# Fitting a minibinder to a beta-lactamase hydrolase-like protein

A lysine, with its long hydrocarbon stem and positively charged tip, stands at one end of a mostly helical site on the target, a beta-lactamase hydrolase-like protein from Alphaproteobacteria. The binder is a helical miniprotein of 81 residues. Every structure and outcome here is a computed prediction, not a laboratory measurement.

Target sequence: MQDIKHITPDFAVSPQIAPVQLAELKAAGFTTVICNRPDHEDAGQPSFAEIKAAAQASGLEALHIPVTPGQTTKYDVVAFDTAVTTAQGKVLAYCRTGARAQSLFAAIRG

Starting binder: SEAEEIRKAYVILAAKLSDEDFKEVRKELRAAEDDPDAEKRAEEIVKKYLGKDSPLSRSAMRTLIKGLYKLIARRAKKRRQ

That lysine is the target's K74, met by the binder's A14, L17, D19 and F22. Farther along, binder Y10 lies against the target's V78 and D81, and the binder's fourth helix covers target T85. Each mutant is compared with the working design, the best one so far.

## Along the first helix

What does A3I do to the binder? It is predicted to be deleterious. Isoleucine rests on the target's T86 just as alanine does, and binder R30 gains a hydrogen bond to the backbone of target R109. These contacts do not explain the setback.

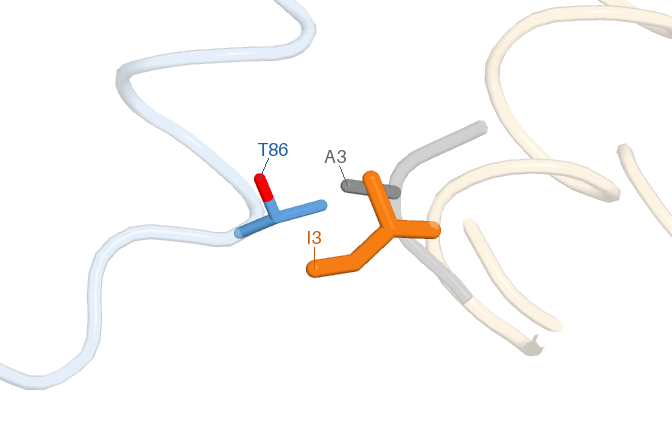
A3I beside target T86, with the old side chain in gray, the new one in orange and target residues in blue. The close-ups each come from a single predicted structure, whose polar contacts are dashed; a bond that most other predictions lack is treated as absent in the text.

How does V11E fare? This mutation is expected to help, and it enters the working design. Valine and glutamate both only graze the target's Y75 and V78, so no new contact accounts for the gain. A charged side chain may simply suit the edge of the interface better.

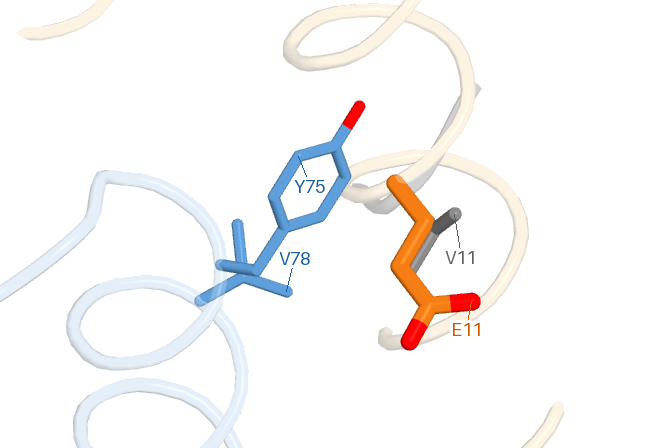
V11E with target Y75 and V78.

What about A15K, one helical turn along? It is predicted to be neutral and is not kept. Like alanine, lysine just brushes the target's Y75, which suggests room for a longer side chain but little for it to hold.

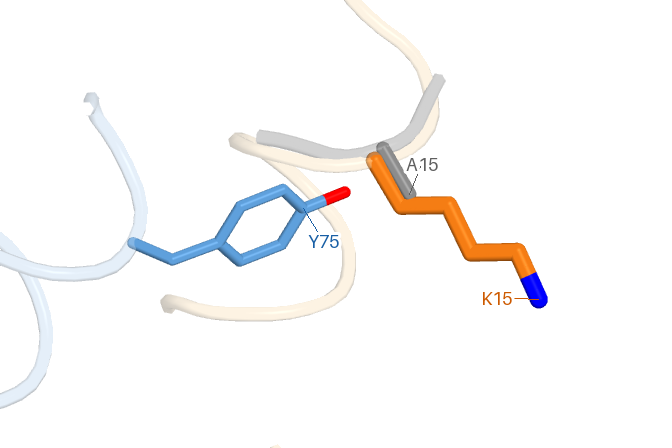
A15K with target Y75.

## Around the target's K74 and T85

What follows from A14T/F22N/R26F/R74Q? The mutant is expected to hurt badly and cannot be placed reliably on the target. In the working design, A14 nestles against target K74 and Y75, F22 covers K74 and V78, R26 hydrogen-bonds to the backbone of target A107, and binder R74 lies on target T85 and T86. Asparagine offers little nonpolar surface and phenylalanine's ring cannot donate that hydrogen bond, but no single mutation can be blamed.

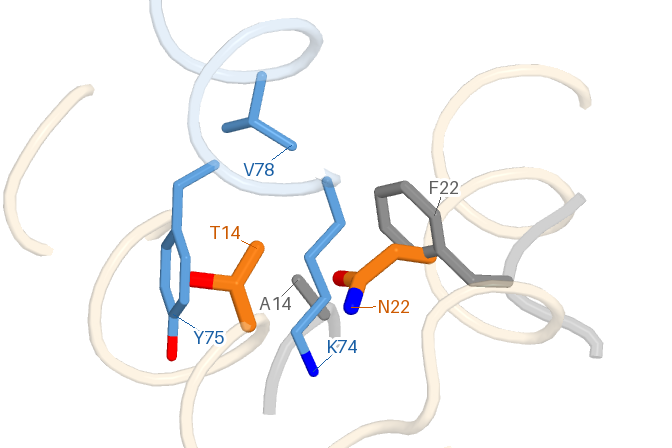
A14T and F22N with target K74, Y75 and V78.

And A14E/S18N/L71F/R75E? This set is predicted to be strongly deleterious, with no dependable binding arrangement. Beforehand, S18 skims target K74 and L71 rests on target T85, while binder R75 forms a salt bridge with target D81. Glutamate at 75 could repel that aspartate, and glutamate at 14 may crowd alanine's niche, though neither is tested alone.

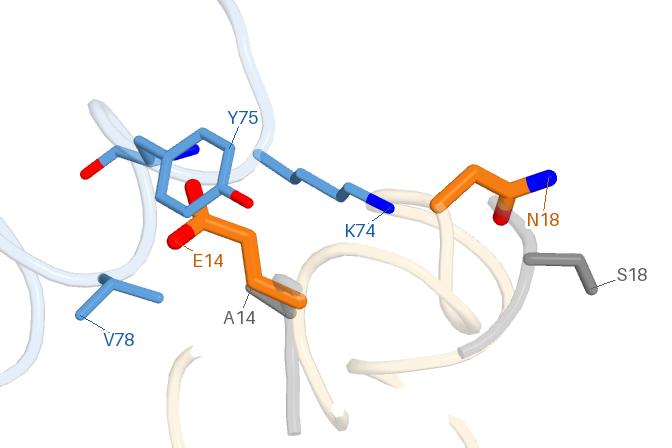
A14E and S18N, laid onto the earlier design's pose, with target K74, Y75 and V78.

## Outside the site and beside T82

Does M61K, in the fourth helix, make a difference? It is predicted to be beneficial and joins V11E in the working design. Neither methionine nor lysine holds a lasting contact with the target, so any effect is presumably indirect, perhaps through the binder's own fold or surface.

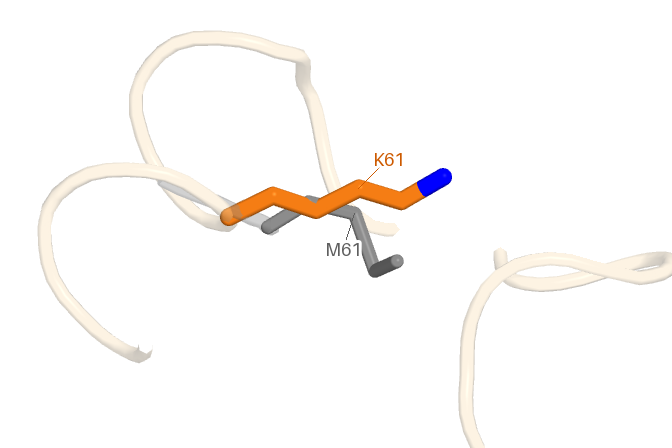
M61K, with no target residue near enough to draw.

What happens with E33A, in the second helix? It is expected to hurt considerably. Position 33 has no stable target contact either way, yet the interface shifts. Binder L17 loses its backbone hydrogen bond to target K74, and binder R75 lets go of target T85 and I108. The binder's R74 and K78 gain hydrogen bonds to the target backbone, apparently without compensating. The glutamate may help hold the binder's helices in position.

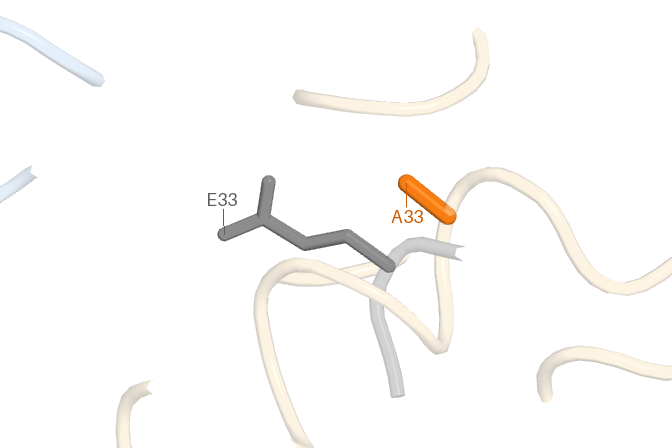
E33A, with no target residue within drawing range.

Where does R7L leave the design? The prediction is neutral, so arginine stays. Leucine leans on the target's T82 as arginine does, and binder I6 also settles against that threonine. This contact seems to need a hydrocarbon surface more than a charge.

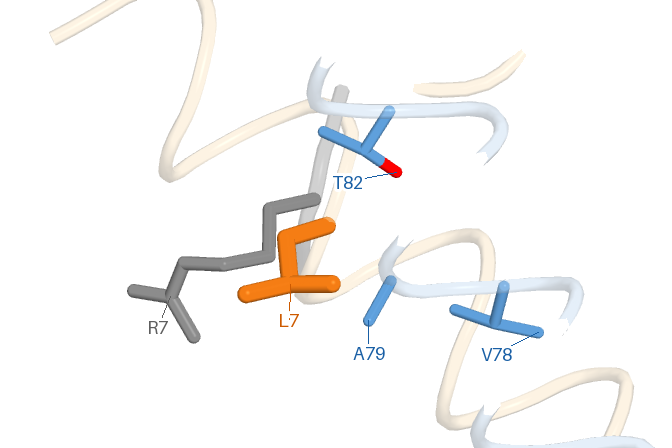
R7L with target V78, A79 and T82.

## Across the binding face

How does the binder respond to A14D/D19M/R75H/K78Q? The combination is predicted to be highly deleterious, and its placement becomes uncertain. It removes the charged partners in the salt bridges from D19 to target K74 and from binder R75 to target D81. It also puts a charge in A14's niche and replaces binder K78, which reaches the backbone of target A87. Any of these could contribute.

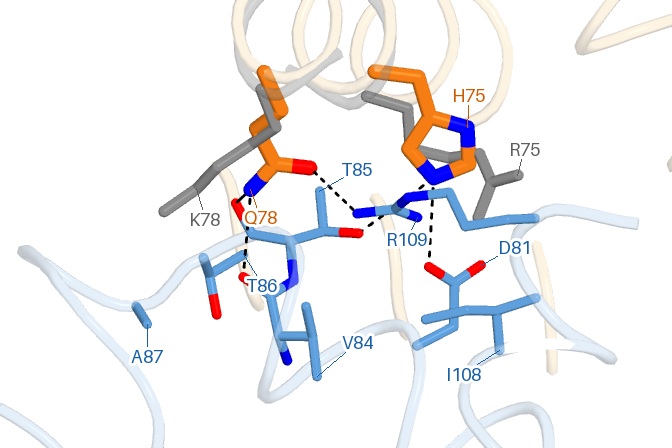
K78Q and R75H with target D81, V84, T85, A87, I108 and R109.

What comes of A3L/Y10W/S18P/K78E? It is expected to hurt severely, leaving no trustworthy model of the complex. Binder Y10 had covered target V78 and hydrogen-bonded to target D81, and tryptophan is bulkier and lacks its hydroxyl. Proline restricts the loop near target K74, glutamate at 78 cannot donate lysine's hydrogen bond, and leucine adds bulk by target T86. Their separate effects are unknown.

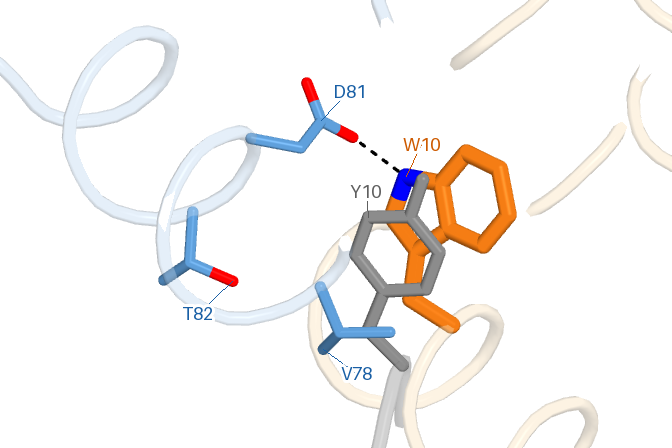
Y10W with target V78, D81 and T82.

What is the effect of E11A/S18A/R30T/Q81E? The mutant is predicted to be very deleterious, again without a reliable fit. The original residues make only glancing contacts: E11 with target V78, S18 with target K74, R30 with target R109, and binder Q81 with target P9 and D10. Such light contacts hardly explain so large a loss.

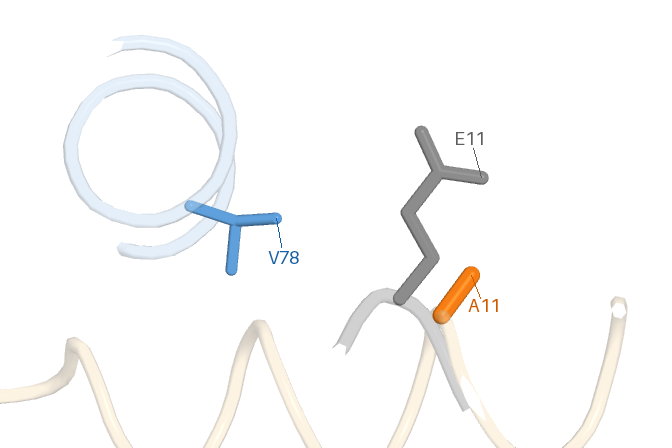
E11A, laid onto the earlier design's pose, with target V78.

## The rim and the fourth helix

How does A15K behave now that M61K is present? It is again predicted to be neutral and is left out. Both side chains stay at the fringe of target Y75, so the extra length and charge seem to add nothing.

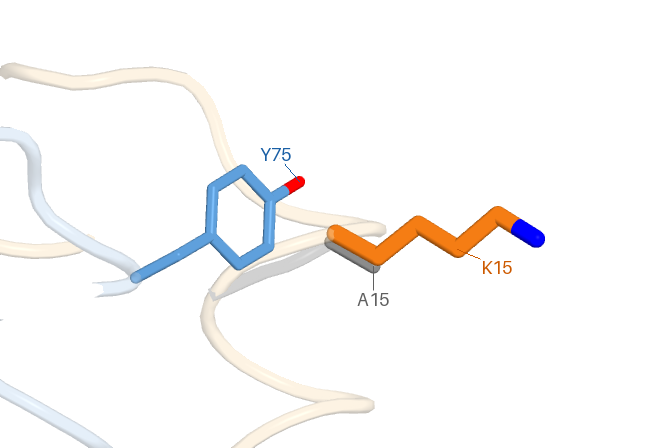
A15K next to target Y75.

Does the charge reversal R58E matter? It is expected neither to help nor to hurt, and is not adopted. Neither residue engages the target consistently, which may explain the tolerance.

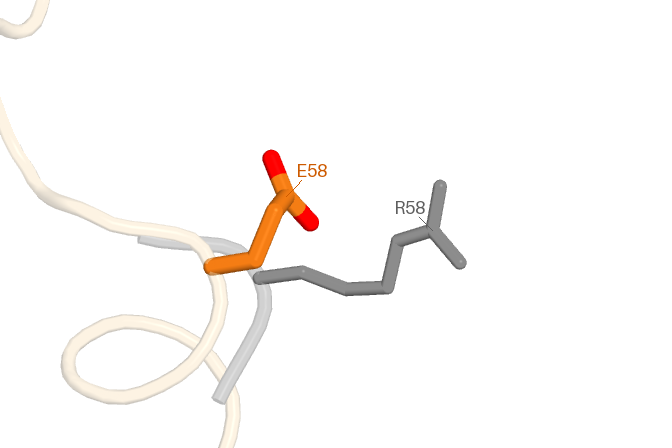
R58E, with no target residue close enough to show.

What does R75Q do? It is predicted to be strongly deleterious. The arginine pairs with target D81, lies on T85 and hydrogen-bonds to the backbone of I108, whereas the shorter, uncharged glutamine only grazes T85. Binder L17 also loses its bond to target K74, and R26 slips off target V77. Binder R26, R30 and K78 find new hydrogen bonds to the target backbone, so the cost may reflect a wider rearrangement as well as the missing salt bridge.

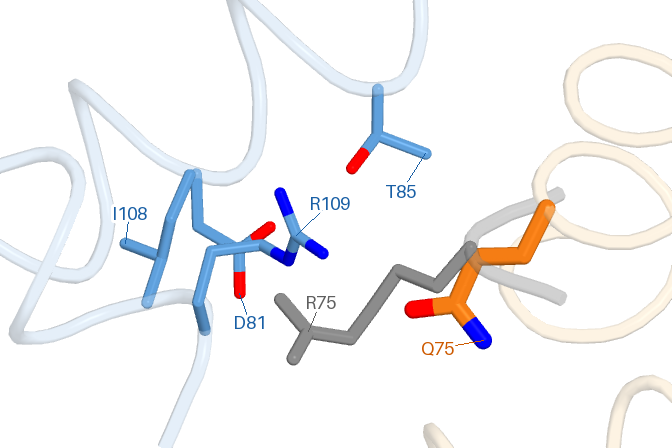
R75Q with target D81, T85, I108 and R109.

How about K78Y? This mutation is expected to hurt. The binder's lysine lies across target T85 and hydrogen-bonds to the backbone of A87, while tyrosine gives up both to lean on target R109. A flexible hydrogen-bond donor appears to suit this helix end better than a rigid ring.

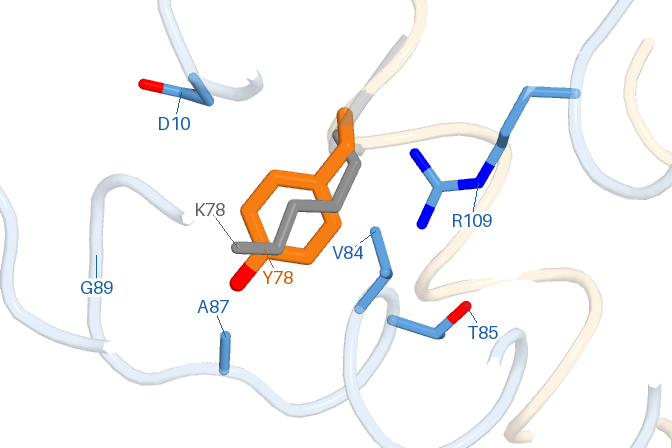
K78Y with target V84, T85, A87 and R109.

What results from R7L/I12L/R75Q/R79A? The combination is predicted to be beneficial and becomes the working design. L7 now covers target V78 as well as T82, binder I6 joins it on T82, and binder K78 bonds to the backbone of target V84. Position 12 stays clear of the target, and binder position 79 loses a faint touch on target R109.

Q75 again forfeits the salt bridge and R26 again leaves target V77, but this time L17 keeps its bond to target K74. Since R7L alone is neutral and R75Q alone is very costly, the gain seems to depend on context, and no one mutation earns the credit.

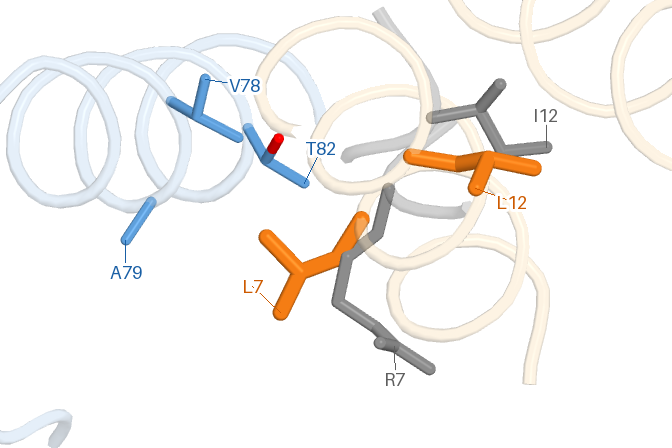
R7L and I12L with target V78, A79 and T82.

## The complete interface

The best design carries R7L/V11E/I12L/M61K/R75Q/R79A. It is predicted to be far better than the start, and its interface is modelled with confidence.

Final binder: SEAEEILKAYELLAAKLSDEDFKEVRKELRAAEDDPDAEKRAEEIVKKYLGKDSPLSRSAKRTLIKGLYKLIARQAKKARQ

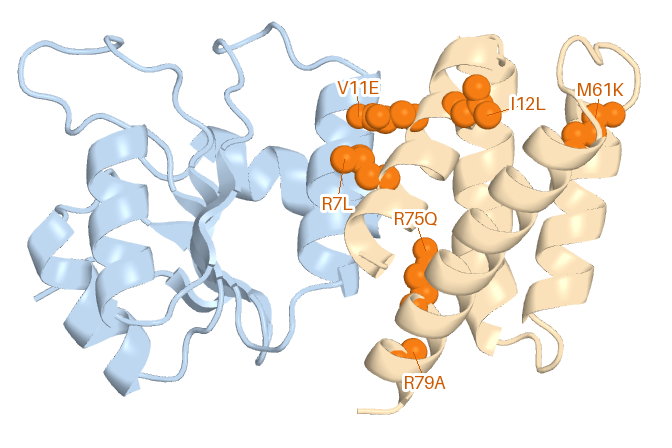
The final complex, with the target in pale blue, the binder in pale orange and side chains that differ from the start as orange spheres.

What does this target want from a binder? The predictions favor surrounding target K74 with a small residue at binder position 14, an acid at 19, an aromatic ring at 22 and a backbone hydrogen bond from L17. They favor tyrosine at 10 against target V78 and D81, and hydrocarbon surface at 6 and 7 over target T82. Near the end of that target helix, they favor alanine at 3, leucine at 71 and flexible donors such as the binder's R74 and K78, with R26 reaching the backbone of target A107. Many of these preferences rest on retained contacts and grouped mutations, so they are tentative.

Away from the main contacts, the predictions favor glutamate at 11 and 33 and lysine at 61. They argue against isoleucine at 3, tyrosine at 78 and replacing several interface residues at once. Swapping binder R75 for glutamine is also best avoided on its own, although the best design shows that its salt bridge to target D81 can be spared when other positions change with it.